The surface in question lies on a DUF2480 family protein from Flavobacteriales. It consists mostly of two stretches of loop, each beside a helix, and mixes nonpolar, polar and charged side chains.

Target sequence: MPCNPRDDYPMETPLPEPIRNRVDESGIIALDLDALTPKSKVRGLDLSAYLEQGLILREKPFRAAMAELSADDWNGSTVALHCASDAILPDWAWMLATSKLTALGARVCIGDENRTRERLLLDAIDTLDLEPYRDGRLVIKGCAQGTTAESLARIIERLQPVALSIFYGEPCSSVPVYKRPKNSR

The starting design is a helical minibinder of 67 residues: NPVIDRVLAELQAEFNMSDRLARRYKKAFEKFVRKNPGISDDELEDTQYDAVEDFYGRPGHHHHHHQ

Here is the predicted structure of the unmutated complex.
Amino acid sequence: MPCNPRDDYPMETPLPEPIRNRVDESGIIALDLDALTPKSKVRGLDLSAYLEQGLILREKPFRAAMAELSADDWNGSTVALHCASDAILPDWAWMLATSKLTALGARVCIGDENRTRERLLLDAIDTLDLEPYRDGRLVIKGCAQGTTAESLARIIERLQPVALSIFYGEPCSSVPVYKRPKNSR
Amino acid sequence: NPVIDRVLAELQAEFNMSDRLARRYKKAFEKFVRKNPGISDDELEDTQYDAVEDFYGRPGHHHHHHQ
């Protein structure tokens, strides 16, 4: 019964780190997508702000604007680098902005903030240590920013080879997604 | 818009612009006109040349600033 999970440890004031919430006595392991979501700040940089008439990117003013970006604002951030207008930016503009932001200690994703959060979740899924889930009965839950059909598909691809079973949803209203075949007969 | 279609065809020929990129520019210029309904035909033409020439790294020497 996924409604009665318990920790493997004596319950007390646990650390605030994102860990699996509970493993109940039936061995169900909850994977909370919100706990996978990186806590780093996502901050947008909209290159349309540097356009003349909303269409034209002038090289010298753009280089000057990039030189004015400050580490105080960007260090440690994940930057959603995008252009909100329909202007067509040359490839070098994206490269120059990325180069400057990287030098300031930021990580860059091309796209709006939602796309950037999806990228962060996908990266977390791709680097997830799978051993805690091996042979486990898993319930995937949560509505993390960045959850999409793509990220949900990816988590299944990563977990299915090691899991005994995978359900999606909340403990009392989950939907079965995968169950390992019986190797008999 | 006939100004967009004509000028974009000229730019496409001049820069060997792909059909895909040309369609993107047409959409962008149509939106620009909707946001600037009083724009003159001459200003719209100059804007199109300026935008595309800057994209290709050839700012305004032949059309936008030529007199």

All structures and outcomes here are computed predictions, untested by experiment. Every mutation is in the binder, and each design is built from the running best and compared with it.

What does F to V at position 32, in helix 2, do to the starting design?

Result: It scores below the start. Neither has a reliably predicted binding arrangement, so contacts cannot explain the difference.

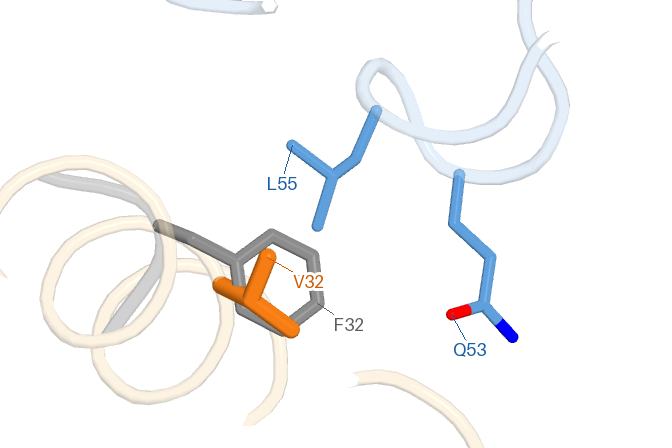
Position 32, F to V, with target Q53 and L55; close-ups show the old side chain in gray, the new in orange and target residues in blue. Only one of the repeated predictions is pictured each time, with dashes for its possible hydrogen bonds; the text follows the consensus of the predictions, so the two can differ.

How does the binder fare with Y to V at position 25 and K to L at position 31, both in helix 2?

Result: This is a predicted loss. An aromatic ring and a positive charge go together, and with the binder's placement still uncertain, neither change can be singled out.

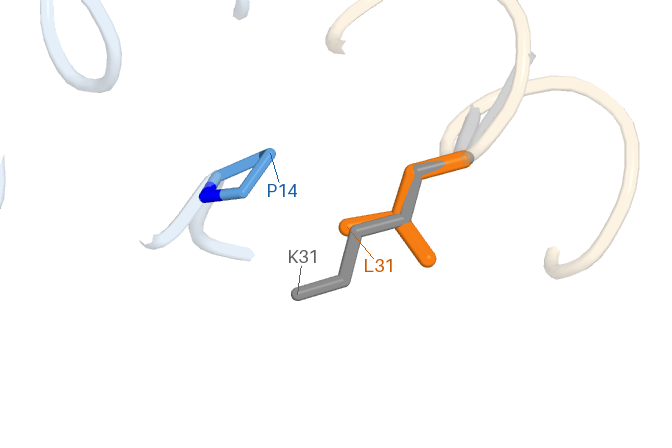
Position 31, K to L, with target P14, the old binder laid onto the new pose.

What follows from L to V at position 21, in helix 2, with D to Y at position 50, in helix 3?

Result: The design scores below the start, which remains the running best. It too lacks a dependable placement, leaving the cause unclear.

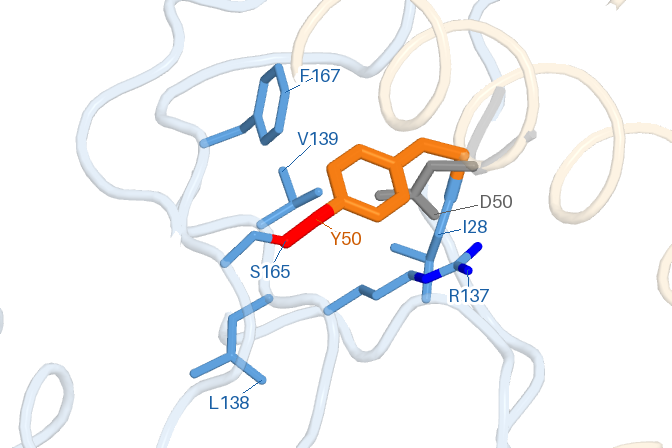
Position 50, D to Y, with target I28, R137, L138, V139, S165 and F167, the old binder laid onto the new pose.

What about A to Q at position 28, in helix 2, with F to Y at position 55, in helix 3?

Result: The design is predicted to bind more tightly and becomes the running best. The binder now has a defined position. Its Q28 hydrogen-bonds to the side chain and backbone of target D86 and rests against I88, while its Y55 lies against target I88, L89 and P90. Glutamine offers hydrogen bonds that alanine's methyl cannot, and tyrosine keeps a ring suited to nonpolar neighbors, but the credit belongs to the pair.

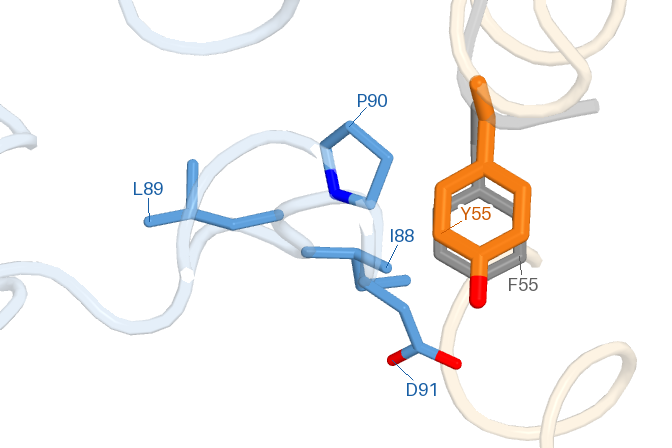
Position 55, F to Y, with target I88, L89, P90 and D91.

How do F to H at position 29 and K to Q at position 31 affect this design?

Result: They bring a large predicted loss. Binder F29 touches target L55, and binder K31 forms a salt bridge with target D86; the variant has no trustworthy placement. A more polar ring, the missing charge or both could be responsible.

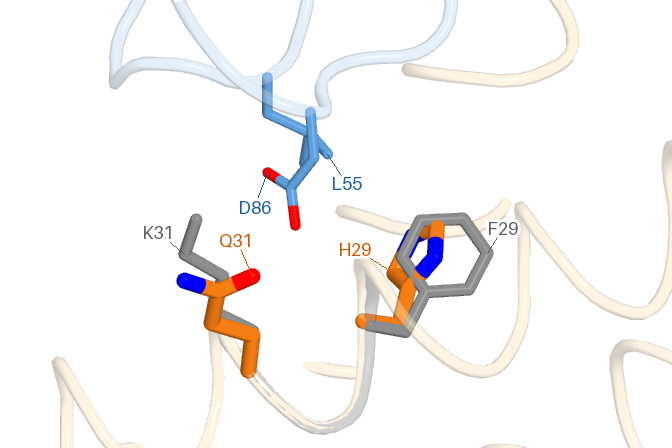
F to H at position 29 and K to Q at position 31, with target L55 and D86, the variant laid onto the earlier pose.

What happens with Y to D at position 25?

Result: The design scores far below the running best. Binder Y25 leans on target I88, whereas with aspartate the arrangement becomes uncertain. A short, charged side chain is probably a poor partner for isoleucine.

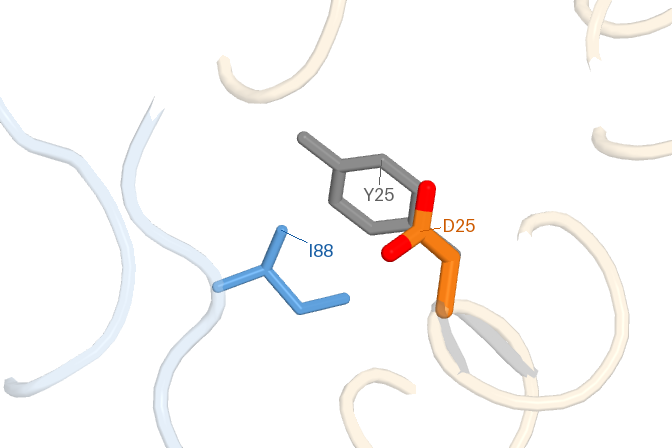
Position 25, Y to D, with target I88, the variant laid onto the earlier pose.

What is the effect of A to S at position 51, in helix 3?

Result: Binding is predicted to be much weaker. Binder A51 sits against target L55, and serine leaves no reliable placement. The mutation adds only a hydroxyl, which suggests that this spot tolerates polarity or extra bulk poorly.

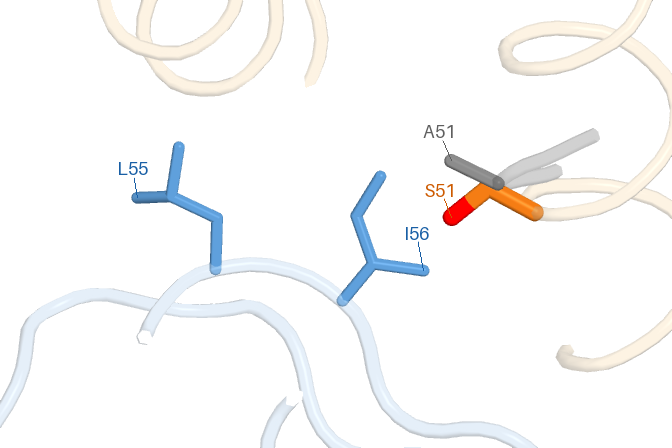
Position 51, A to S, with target L55 and I56.

How does K to Y at position 31 compare?

Result: It is a predicted loss, and the binder's position is again in doubt. Tyrosine cannot reproduce the lysine's salt bridge to target D86. Since this mutation comes alone, it supports a role for that charge, consistent with the earlier designs carrying L or Q here.

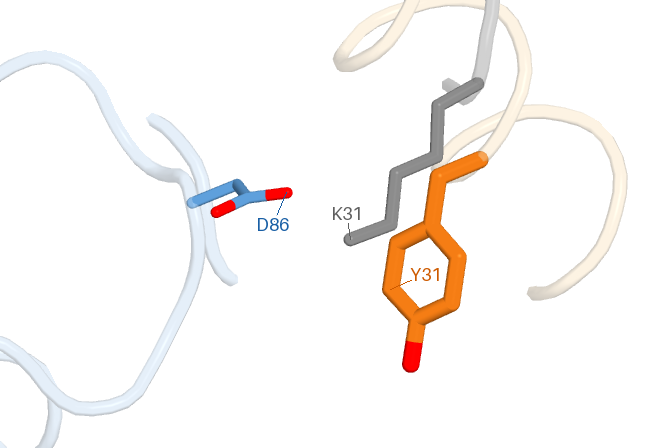
Position 31, K to Y, with target D86.

What does Q to K at position 28 do?

Result: The design scores below the running best. Binder Q28 hydrogen-bonds to target D86, and although lysine could in principle pair with that aspartate, no dependable arrangement emerges. The amide's shape and hydrogen bonding seem to suit this spot better than a positive charge.

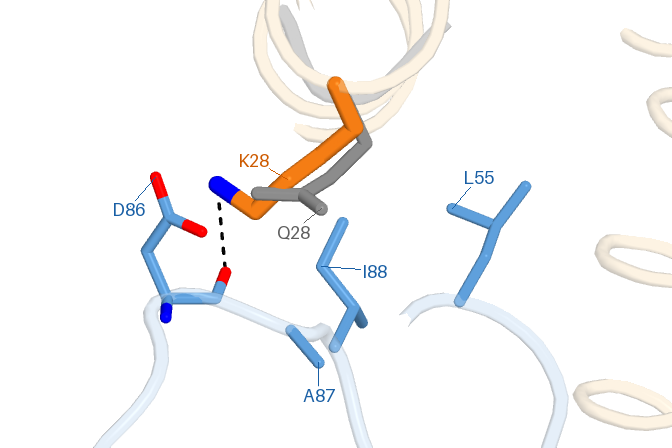
Position 28, Q to K, with target L55, D86, A87 and I88.

What comes of D to I at position 50?

Result: The prediction is about level, and the running best stays. The aspartate's salt bridge with target R58 gives way to isoleucine contact with target I56. The two interactions may roughly offset each other.

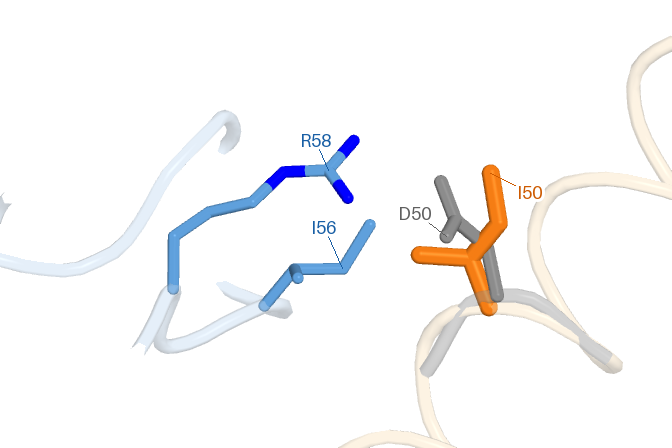
Position 50, D to I, with target I56 and R58.

How does F to D at position 32 fare?

Result: It scores far below the running best. Binder F32 covers target Q53 and L55, while the aspartate variant cannot be placed with confidence. Valine also lost ground here, so a large nonpolar side chain is probably preferred.

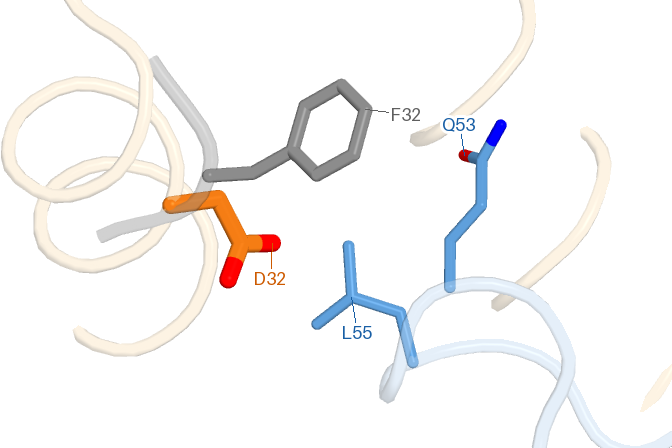
Position 32, F to D, with target Q53 and L55.

What changes with D to E at position 54, in helix 3?

Result: This is a large predicted gain, and the design becomes the running best. Aspartate touches only target I56. Glutamate keeps that contact, lies along target R58, forms a salt bridge with it and hydrogen-bonds to the backbone of target E59. One extra methylene apparently brings the same charge within reach of these partners.

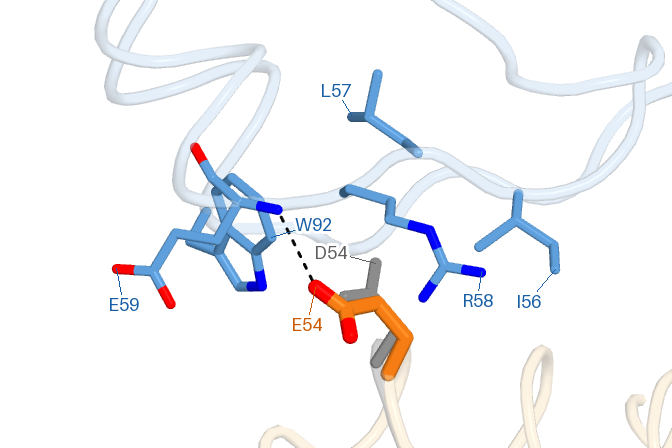
Position 54, D to E, with target I56, L57, R58, E59 and W92.

What is the effect of L to G at position 21?

Result: The design is predicted to bind more weakly. Binder L21 rests on target I88, but glycine makes no lasting contact. Lost nonpolar surface is a likely cause, and glycine may also loosen helix 2.

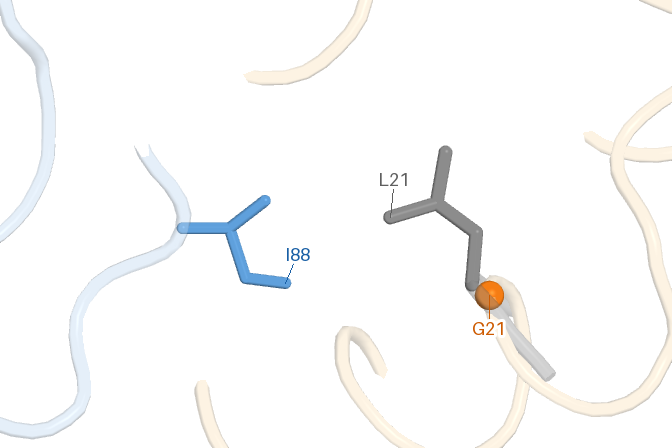
Position 21, L to G, with target I88.

How does Y to W at position 25 compare?

Result: It scores above the running best and replaces it. Both rings touch target I88, so no new partner explains the gain. Tryptophan's broader surface may cover the isoleucine better, which fits the losses in designs with the smaller V or D.

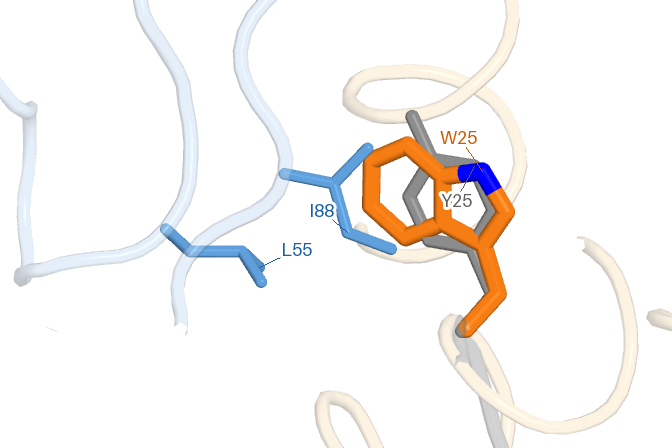
Position 25, Y to W, with target L55 and I88.

What happens with Y to K at position 55?

Result: The design scores far below the running best. Like tyrosine, lysine touches target I88, L89 and P90, and it adds a hydrogen bond to the L89 backbone and a salt bridge with target D91. Elsewhere, however, binder L21 loses touch with target I88, and binder E54 no longer lies along target R58. The ring may seat the whole interface in a way that the new polar bonds cannot replace.

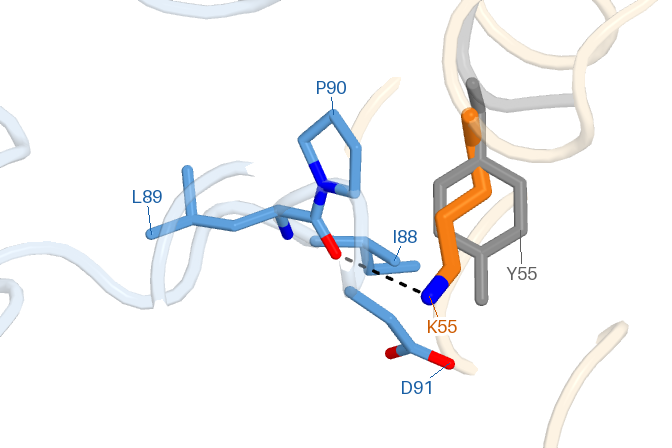
Position 55, Y to K, with target I88, L89, P90 and D91.

The best design overall carries Y to W at position 25, A to Q at 28, D to E at 54 and F to Y at 55. It scores far above the start and has a confidently predicted interface.

Its sequence: NPVIDRVLAELQAEFNMSDRLARRWKKQFEKFVRKNPGISDDELEDTQYDAVEEYYGRPGHHHHHHQ

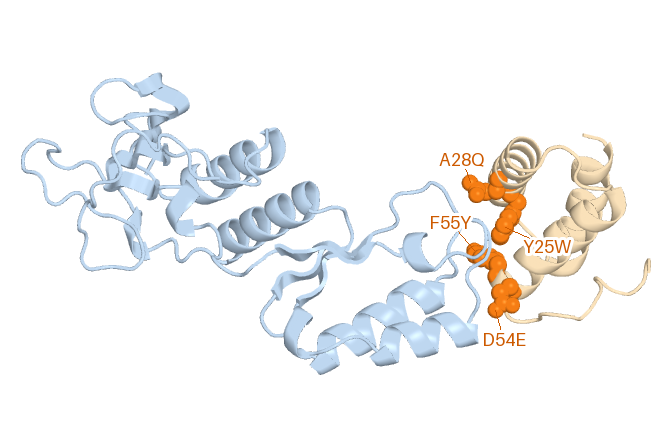
The final complex, with the target pale blue, the binder pale orange and side chains that differ from the start as orange spheres.

For this target, the predictions favor nonpolar cover over two patches. Around target I88, L89 and P90, that means binder L21 and aromatic rings at 25 and 55, with W preferred at 25. Around target L55, it means binder F32, a small A51 and probably F29, which was changed only in a pair.

The favored polar contacts come from binder Q28 and K31 to target D86, and from binder E54, long enough to reach target R58 and the E59 backbone. Binder position 50 accepts either D or I. The predictions argue against charge at binder positions 25, 28, 32 and 55, serine at 51, glycine at 21 and removing the charge at 31.